# Notes on a minibinder for the gamma subunit of sarcosine oxidase

The target is the sarcosine oxidase subunit gamma from *Jannaschia helgolandensis*. The site poses a mixed chemical problem: several arginines crowd it, a few acidic residues sit among them, and between the charges lie nonpolar patches of proline, tryptophan, phenylalanine, isoleucine and valine. A binder has to answer the charges and still cover the greasy ground. The starting design was a helical minibinder of 87 residues. Structures and verdicts alike were computed, and nothing here was measured at the bench.

Target sequence: MSDISITVRPPVGMITLRGDMTALGKATKKVAACALPPMRMSTASDTGRLMWMSPDELMLVCDHSDADRLVADMTQVLGTAFTTVINVSDARQIFDIKGIDTENLLSKLMPVNFDTFAETEVRRTRMAQIPAAIWREGDRWRVMCFRSVALYAEDVLRNAMPVGA

Starting binder, the first parent sequence: SNEAEELFKKFLEENFSEEFLKTYPISIKYALEFIEKHPKKAKFIIEYYPKVAKKFNLSSEELLETILDVMMEISEEEFKKLIKEEN

Predicted structure:
């Protein structure tokens, strides 16, 4: 009788952008109407949510059907800058986790302080042995990892669930 | 320079072009600073994550991103957990 549910999400649109943040931010603002987010935060528009992943990396989460067009448009804006813009929608796995005590489950696996986690915060960190990112989406937490470790990630999440009464 | 710095620079040289590395204008600088300030921790991290990459078939780019993220974010508590996992 667990109050926590774990959903293996079908792919959403996910675009990695790497390079000089000033250049990346101009492209994301022009094409996706998302301002460059502050460190460890995100910004949003009708097109999607732009997440700060590292000092050199942004991730745009969007509708899956928009991803290739957005890549093409942002690549055009960036021109010859030393940047990469890649549709990674099929190279990542997202898990949605929701329910009472979800933060207790996740704190067993990730070194994240959920008590102070802001609504627009994004953390790239470790979940058990693998890299993962975590953020809030409405009433649920989203964990993203490389597709190559998705089966391990799912096992780790499900094994951390409370044993039923 | 130290042994961890030599290992990290060798990893970069063996796996990535100079043009590719130009897309990391800040993160590699932070990693080199971490290596200078914490050479023993850095050596452990640089030796540990290739084992994880082999276990999970991570690409060289995924391994690089993992090492860079860990060096930027790892707390003392998390590092102690990492040591326990290796042992």

## Charges along helices 5 and 6

The first variant carried E65Y. Binder Glu65, on helix 5, formed a salt bridge with target Arg18, although target Glu57 lay close by with the same charge. The swap was expected to hurt badly, and the parent sequence stayed. The model no longer settled on a confident placement for the binder. Tyrosine carries no negative charge to offer Arg18, which may be why.

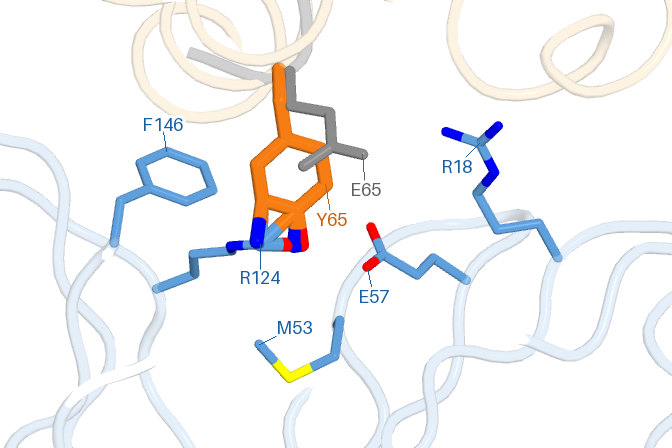
Close-up of E65Y near target Arg18, Glu57 and Arg124, with the old side chain in gray, the new one in orange and target residues in blue. Only one of the repeated predictions is pictured each time, with dashes for its possible hydrogen bonds; the discussion ignores those that don't recur across predictions.

Next came E61S, one helical turn earlier. Binder Glu61 also formed a salt bridge with target Arg18. This swap was expected to make little difference, so the parent sequence was kept. Ser61 held no steady contact with the target, but binder Glu65 still paired with Arg18 and probably covered for the loss.

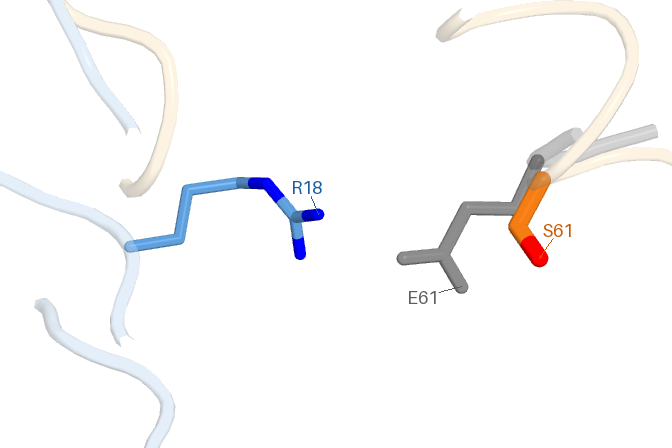
Close-up of E61S beside target Arg18.

K81S was tried on helix 6, where binder Lys81 only grazed target Arg126. It was expected neither to help nor to hurt, and the parent sequence went on unchanged. Ser81 made the same marginal contact. A side chain that contributes so little at the interface probably has little to lose.

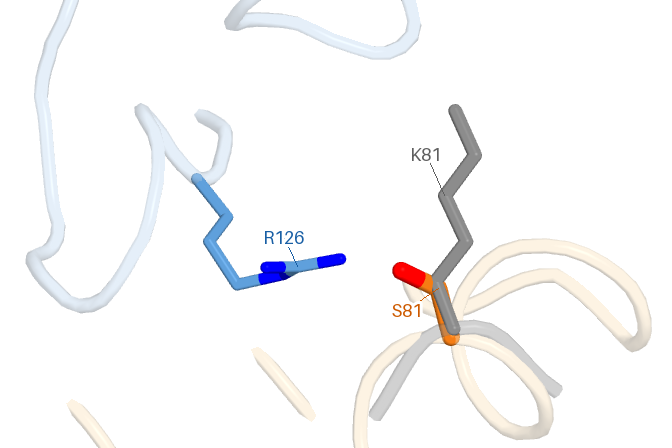
Close-up of K81S beside target Arg126.

## Helix 4 and the loop after it

In F56M, the swap fell on helix 4, where binder Phe56 lay against target Ile130, Val149 and Tyr152. The variant was expected to perform about as well as the parent sequence, which was retained. Met56 still covered Val149 and Tyr152 but let go of Ile130. Elsewhere, binder Val70 came to rest on target Arg126, while binder Glu85 lost its salt bridge with that arginine. Methionine is also large and nonpolar, which may explain the tolerance.

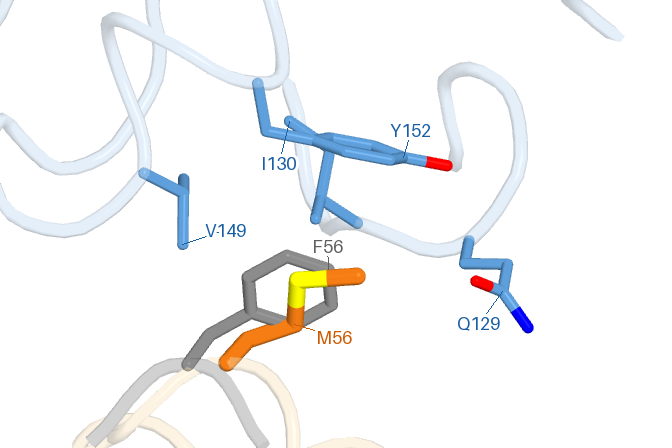
Close-up of F56M with target Gln129, Ile130, Val149 and Tyr152.

The loop after helix 4 was probed with L58D. Binder Leu58 made only slight contact with target Phe146, Ser148 and Val149. Even so, the swap was expected to hurt severely, and it was not carried forward. No reliable placement was predicted. Aspartate would put a charge beside a largely nonpolar patch, a likely penalty.

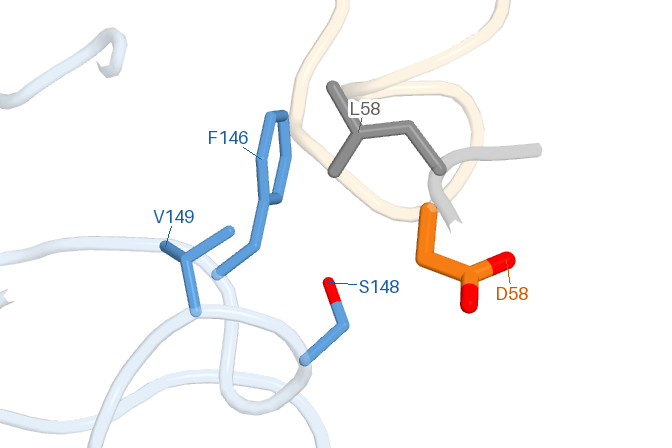
Close-up of L58D, laid onto the parent's pose, near target Phe146, Ser148 and Val149.

## The turn into helix 3, and Phe56 again

Y24F changed the loop between helices 2 and 3. Binder Tyr24 packed against target Arg18 and also hydrogen-bonded to it. The swap was expected to help, and Phe24 entered the parent sequence. It kept the packing on Arg18 without the hydrogen bond, and binder Phe56 gained contact with target Gln129. The aromatic face seems to have mattered more here than the hydroxyl.

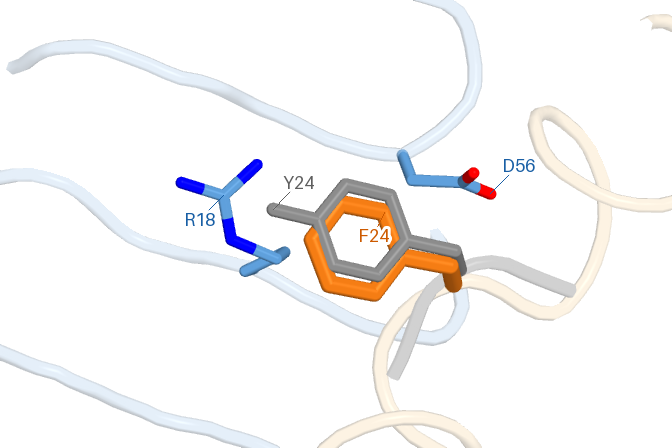
Close-up of Y24F with target Arg18 and Asp56.

The S27N variant altered the start of helix 3. Binder Ser27 hydrogen-bonded to target Asp56 through both its backbone and its side chain. This one was expected to hurt, so serine stayed. Asn27 kept the backbone hydrogen bond, formed a new one to target Ser54 and touched Pro55, while binder Phe56 lost Gln129. These contacts do not clearly explain the decline; the larger side chain may simply fit less well.

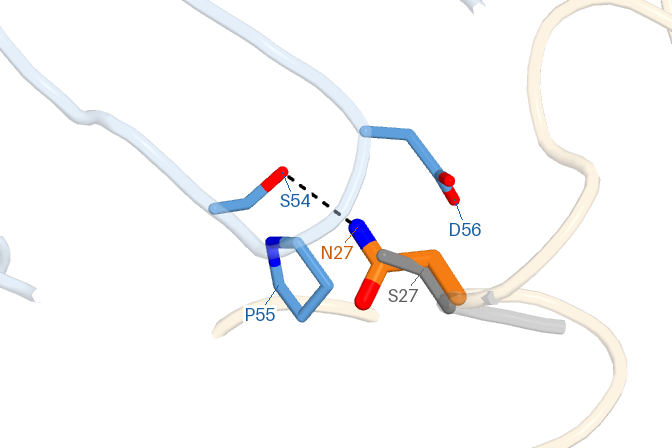
Close-up of S27N with target Ser54, Pro55 and Asp56.

F56Y returned to helix 4. In the current parent sequence, binder Phe56 packed on target Gln129, Ile130, Val149 and Tyr152. The swap was expected to hurt a great deal, and phenylalanine remained. Tyr56 hydrogen-bonded to Gln129 and still lay against the other three. Binder Met72 gained contact with target Ser54, and binder Tyr30 lost Pro55. The contacts alone do not account for so large a drop, though an added polar hydroxyl may suit this mostly nonpolar patch poorly.

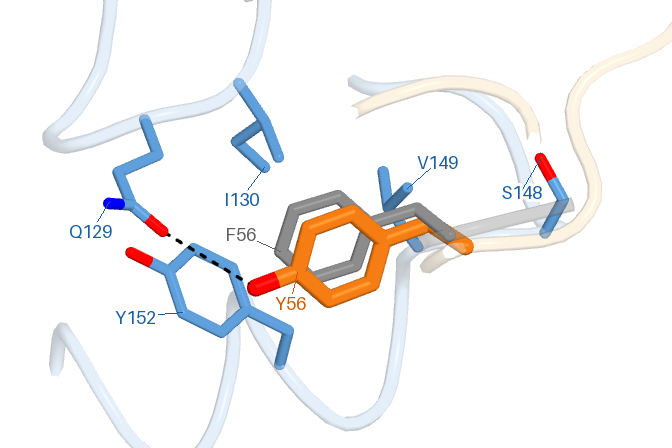
Close-up of F56Y with target Gln129, Ile130, Val149 and Tyr152.

One variant combined F24H and S27R. Binder Phe24 packed on target Arg18, and binder Ser27 held its hydrogen bonds to Asp56. Together the swaps were expected to be strongly harmful, and neither was kept. His24 packed on Arg18 and hydrogen-bonded to it. Arg27 formed a salt bridge with target Glu57 and kept the backbone hydrogen bond to Asp56, but it sat near target Arg18 and Arg124. Binder Pro25 lost Gly19, and Tyr30 lost Pro55. Repulsion between like charges may have contributed, but the pair cannot be separated.

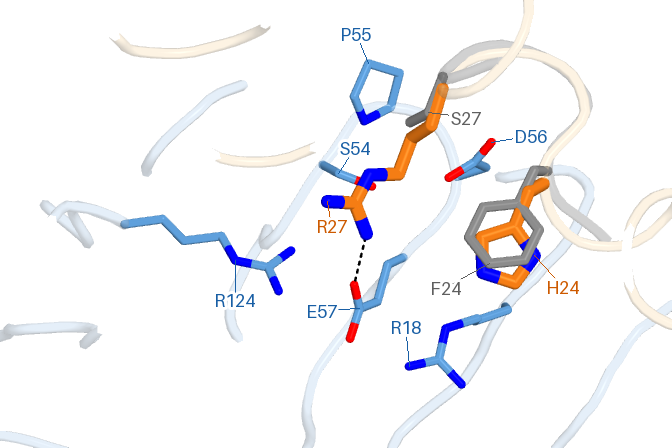
Close-up of S27R and F24H with target Arg18, Asp56, Glu57 and Arg124.

## The middle of helix 5 and its neighbours

E62I and M72F were made together on helix 5. Binder Glu62 packed on target Phe146, and binder Met72 on Trp52 and Pro55. The pair was expected to help, and both swaps joined the parent sequence. Ile62 stayed on Phe146, while Phe72 kept its old partners and added target Met39. Binder Thr66 lost Pro131, and Asp69 gave up packing on Arg124 but not its salt bridge. More nonpolar surface against nonpolar neighbours is a plausible reason, though credit cannot be divided between the swaps.

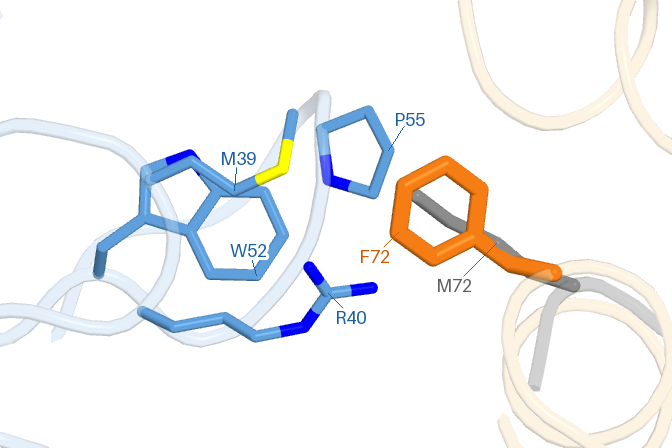
Close-up of M72F with target Met39, Arg40, Trp52 and Pro55.

F72Q then tested that position alone. Binder Phe72 packed on target Met39, Trp52 and Pro55. The swap was expected to hurt badly, so Phe72 stayed. The predicted complex lost its confident placement. Glutamine is polar, and probably a poor match for those nonpolar neighbours.

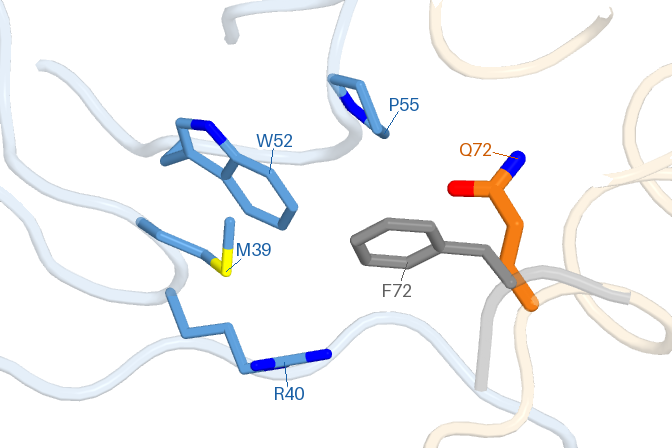
Close-up of F72Q, laid onto the parent's pose, with target Met39, Trp52 and Pro55.

F20R moved to helix 2, where binder Phe20 just brushed target Arg18. Again a severe loss was expected, and the parent sequence held. No dependable placement emerged. A new positive charge near Arg18 would be expected to repel it.

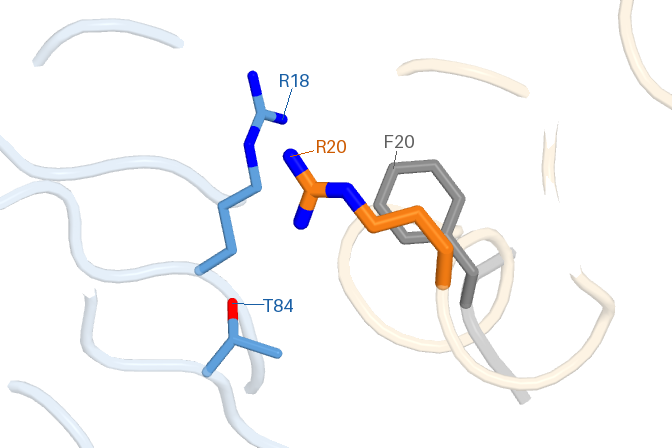
Close-up of F20R with target Arg18 and Thr84.

With E73G, the swap removed a whole side chain from helix 5. Binder Glu73 formed salt bridges with target Arg40 and Arg123. The variant was expected to hurt, though less drastically than F20R, and glutamate was retained. Gly73 scarcely reached Arg40, and binder Asp69 packed on target Arg124 in place of its salt bridge. Losing negative charge among arginines is the likely cost.

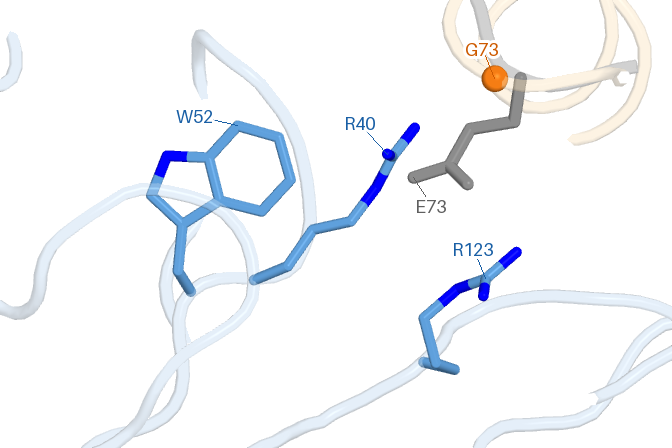
Close-up of E73G with target Arg40, Trp52 and Arg123.

V52D and E73Q were tried together. Binder Val52, on helix 4, lightly touched target Gln129, while Glu73 held its salt bridges with Arg40 and Arg123. The combination was expected to hurt severely, and neither swap was adopted. The binder had no confident predicted placement. Glutamine resembles glutamate in size but lacks its charge, so position 73 probably contributed, as E73G suggests; the share due to Asp52 is unknown.

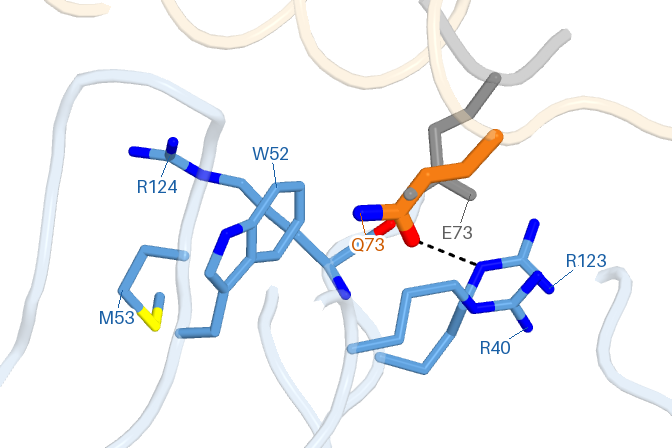
Close-up of E73Q with target Arg40, Arg123 and Arg124.

## Helix 2 and the turn once more

T23I came paired with Y48V. Binder Thr23, on helix 2, packed on target Arg18 and Thr83 and shared a backbone-to-backbone hydrogen bond with Gly19. Binder Tyr48, on helix 4, had only a marginal contact with Gln129. The pair was expected to do serious harm, and the parent sequence was unchanged. No confident placement was found, and nothing in the contacts shows which swap was responsible.

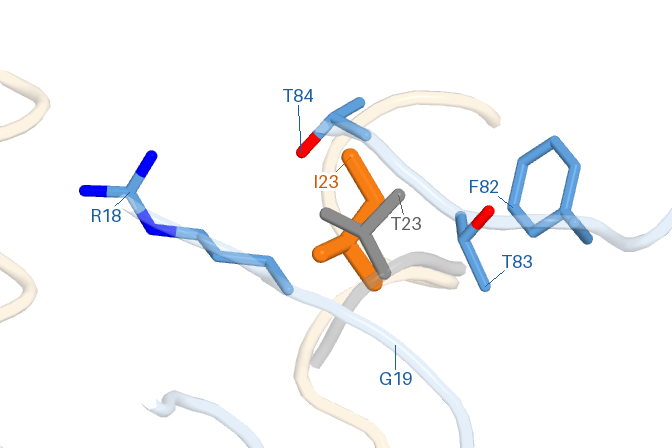
Close-up of T23I with target Arg18, Gly19, Phe82 and Thr83.

F24K revisited the loop, where binder Phe24 packed on target Arg18. It was expected to hurt badly, and phenylalanine was kept. Lys24 sat close to Arg18 with the same charge, a likely source of repulsion. Binder Thr23 lost its contacts with Arg18, Gly19 and Thr83, even as binder Glu65 gained a salt bridge with target Arg124 and Asp69 packed on it.

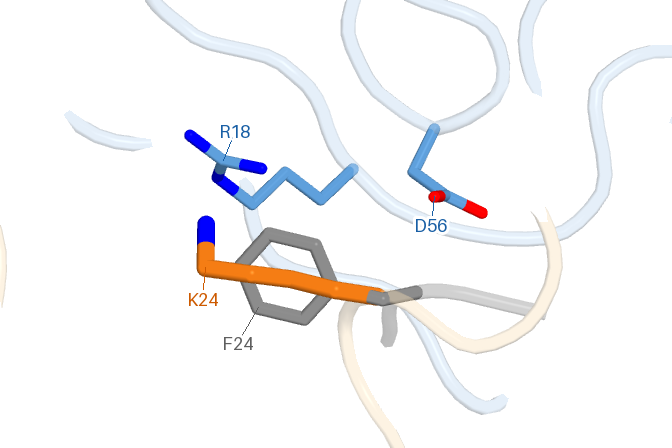
Close-up of F24K with target Arg18 and Asp56.

S27G stripped the side chain from the start of helix 3. Binder Ser27 still made its backbone and side-chain hydrogen bonds to target Asp56. The swap was expected to help, and Gly27 became part of the parent sequence. The backbone hydrogen bond survived. Farther away, binder Glu73 added a salt bridge with target Arg126 and a hydrogen bond to Thr125, and Val70 packed on Arg126, while Glu85 lost its salt bridge there. A smaller residue may fit this turn better, though the distant changes are not explained by that.

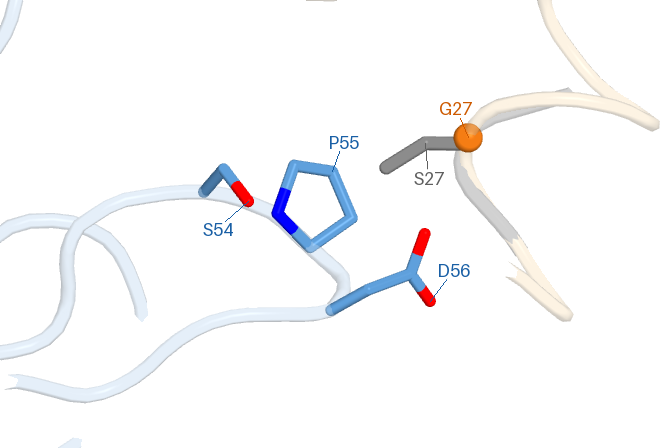
Close-up of S27G with target Ser54, Pro55 and Asp56.

## The whole interface

The best design carried Y24F, E62I, M72F and S27G. Its advantage over the starting binder was predicted to be large, with a confident modelled interface.

Best binder sequence: SNEAEELFKKFLEENFSEEFLKTFPIGIKYALEFIEKHPKKAKFIIEYYPKVAKKFNLSSEILLETILDVMFEISEEEFKKLIKEEN

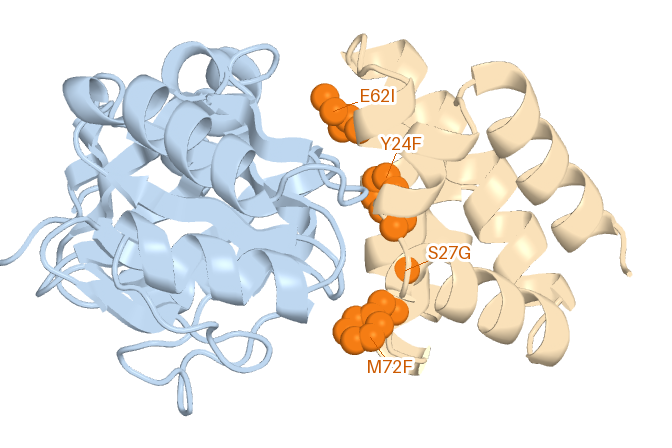
The whole complex, with the target pale blue, the binder pale orange and the side chains that differ from the start shown as orange spheres.

## What this target wants from a binder

The predictions favor acidic side chains facing the target's arginines. Glu73 is the best supported, since removing it alone was expected to hurt. Glu65 also appears important, whereas Glu61 looks replaceable while Glu65 remains. Asp69 pairs with Arg124 but was never swapped.

Against the nonpolar patches, the predictions favor large nonpolar side chains. Position 56 accepts phenylalanine or methionine but not tyrosine, and position 58 should not be aspartate. Position 72 favors phenylalanine over glutamine; its gain over methionine arrived together with Ile62, so that part remains uncertain.

At position 24, phenylalanine is favored over tyrosine, and lysine is best avoided beside Arg18, as is arginine at position 20. Position 27 favors glycine, which keeps the backbone hydrogen bond to Asp56; asparagine was expected to hurt, and arginine was tested only alongside another swap. Thr23, Tyr48 and Val52 are safest left alone, because their swaps were tried only in pairs that were expected to hurt.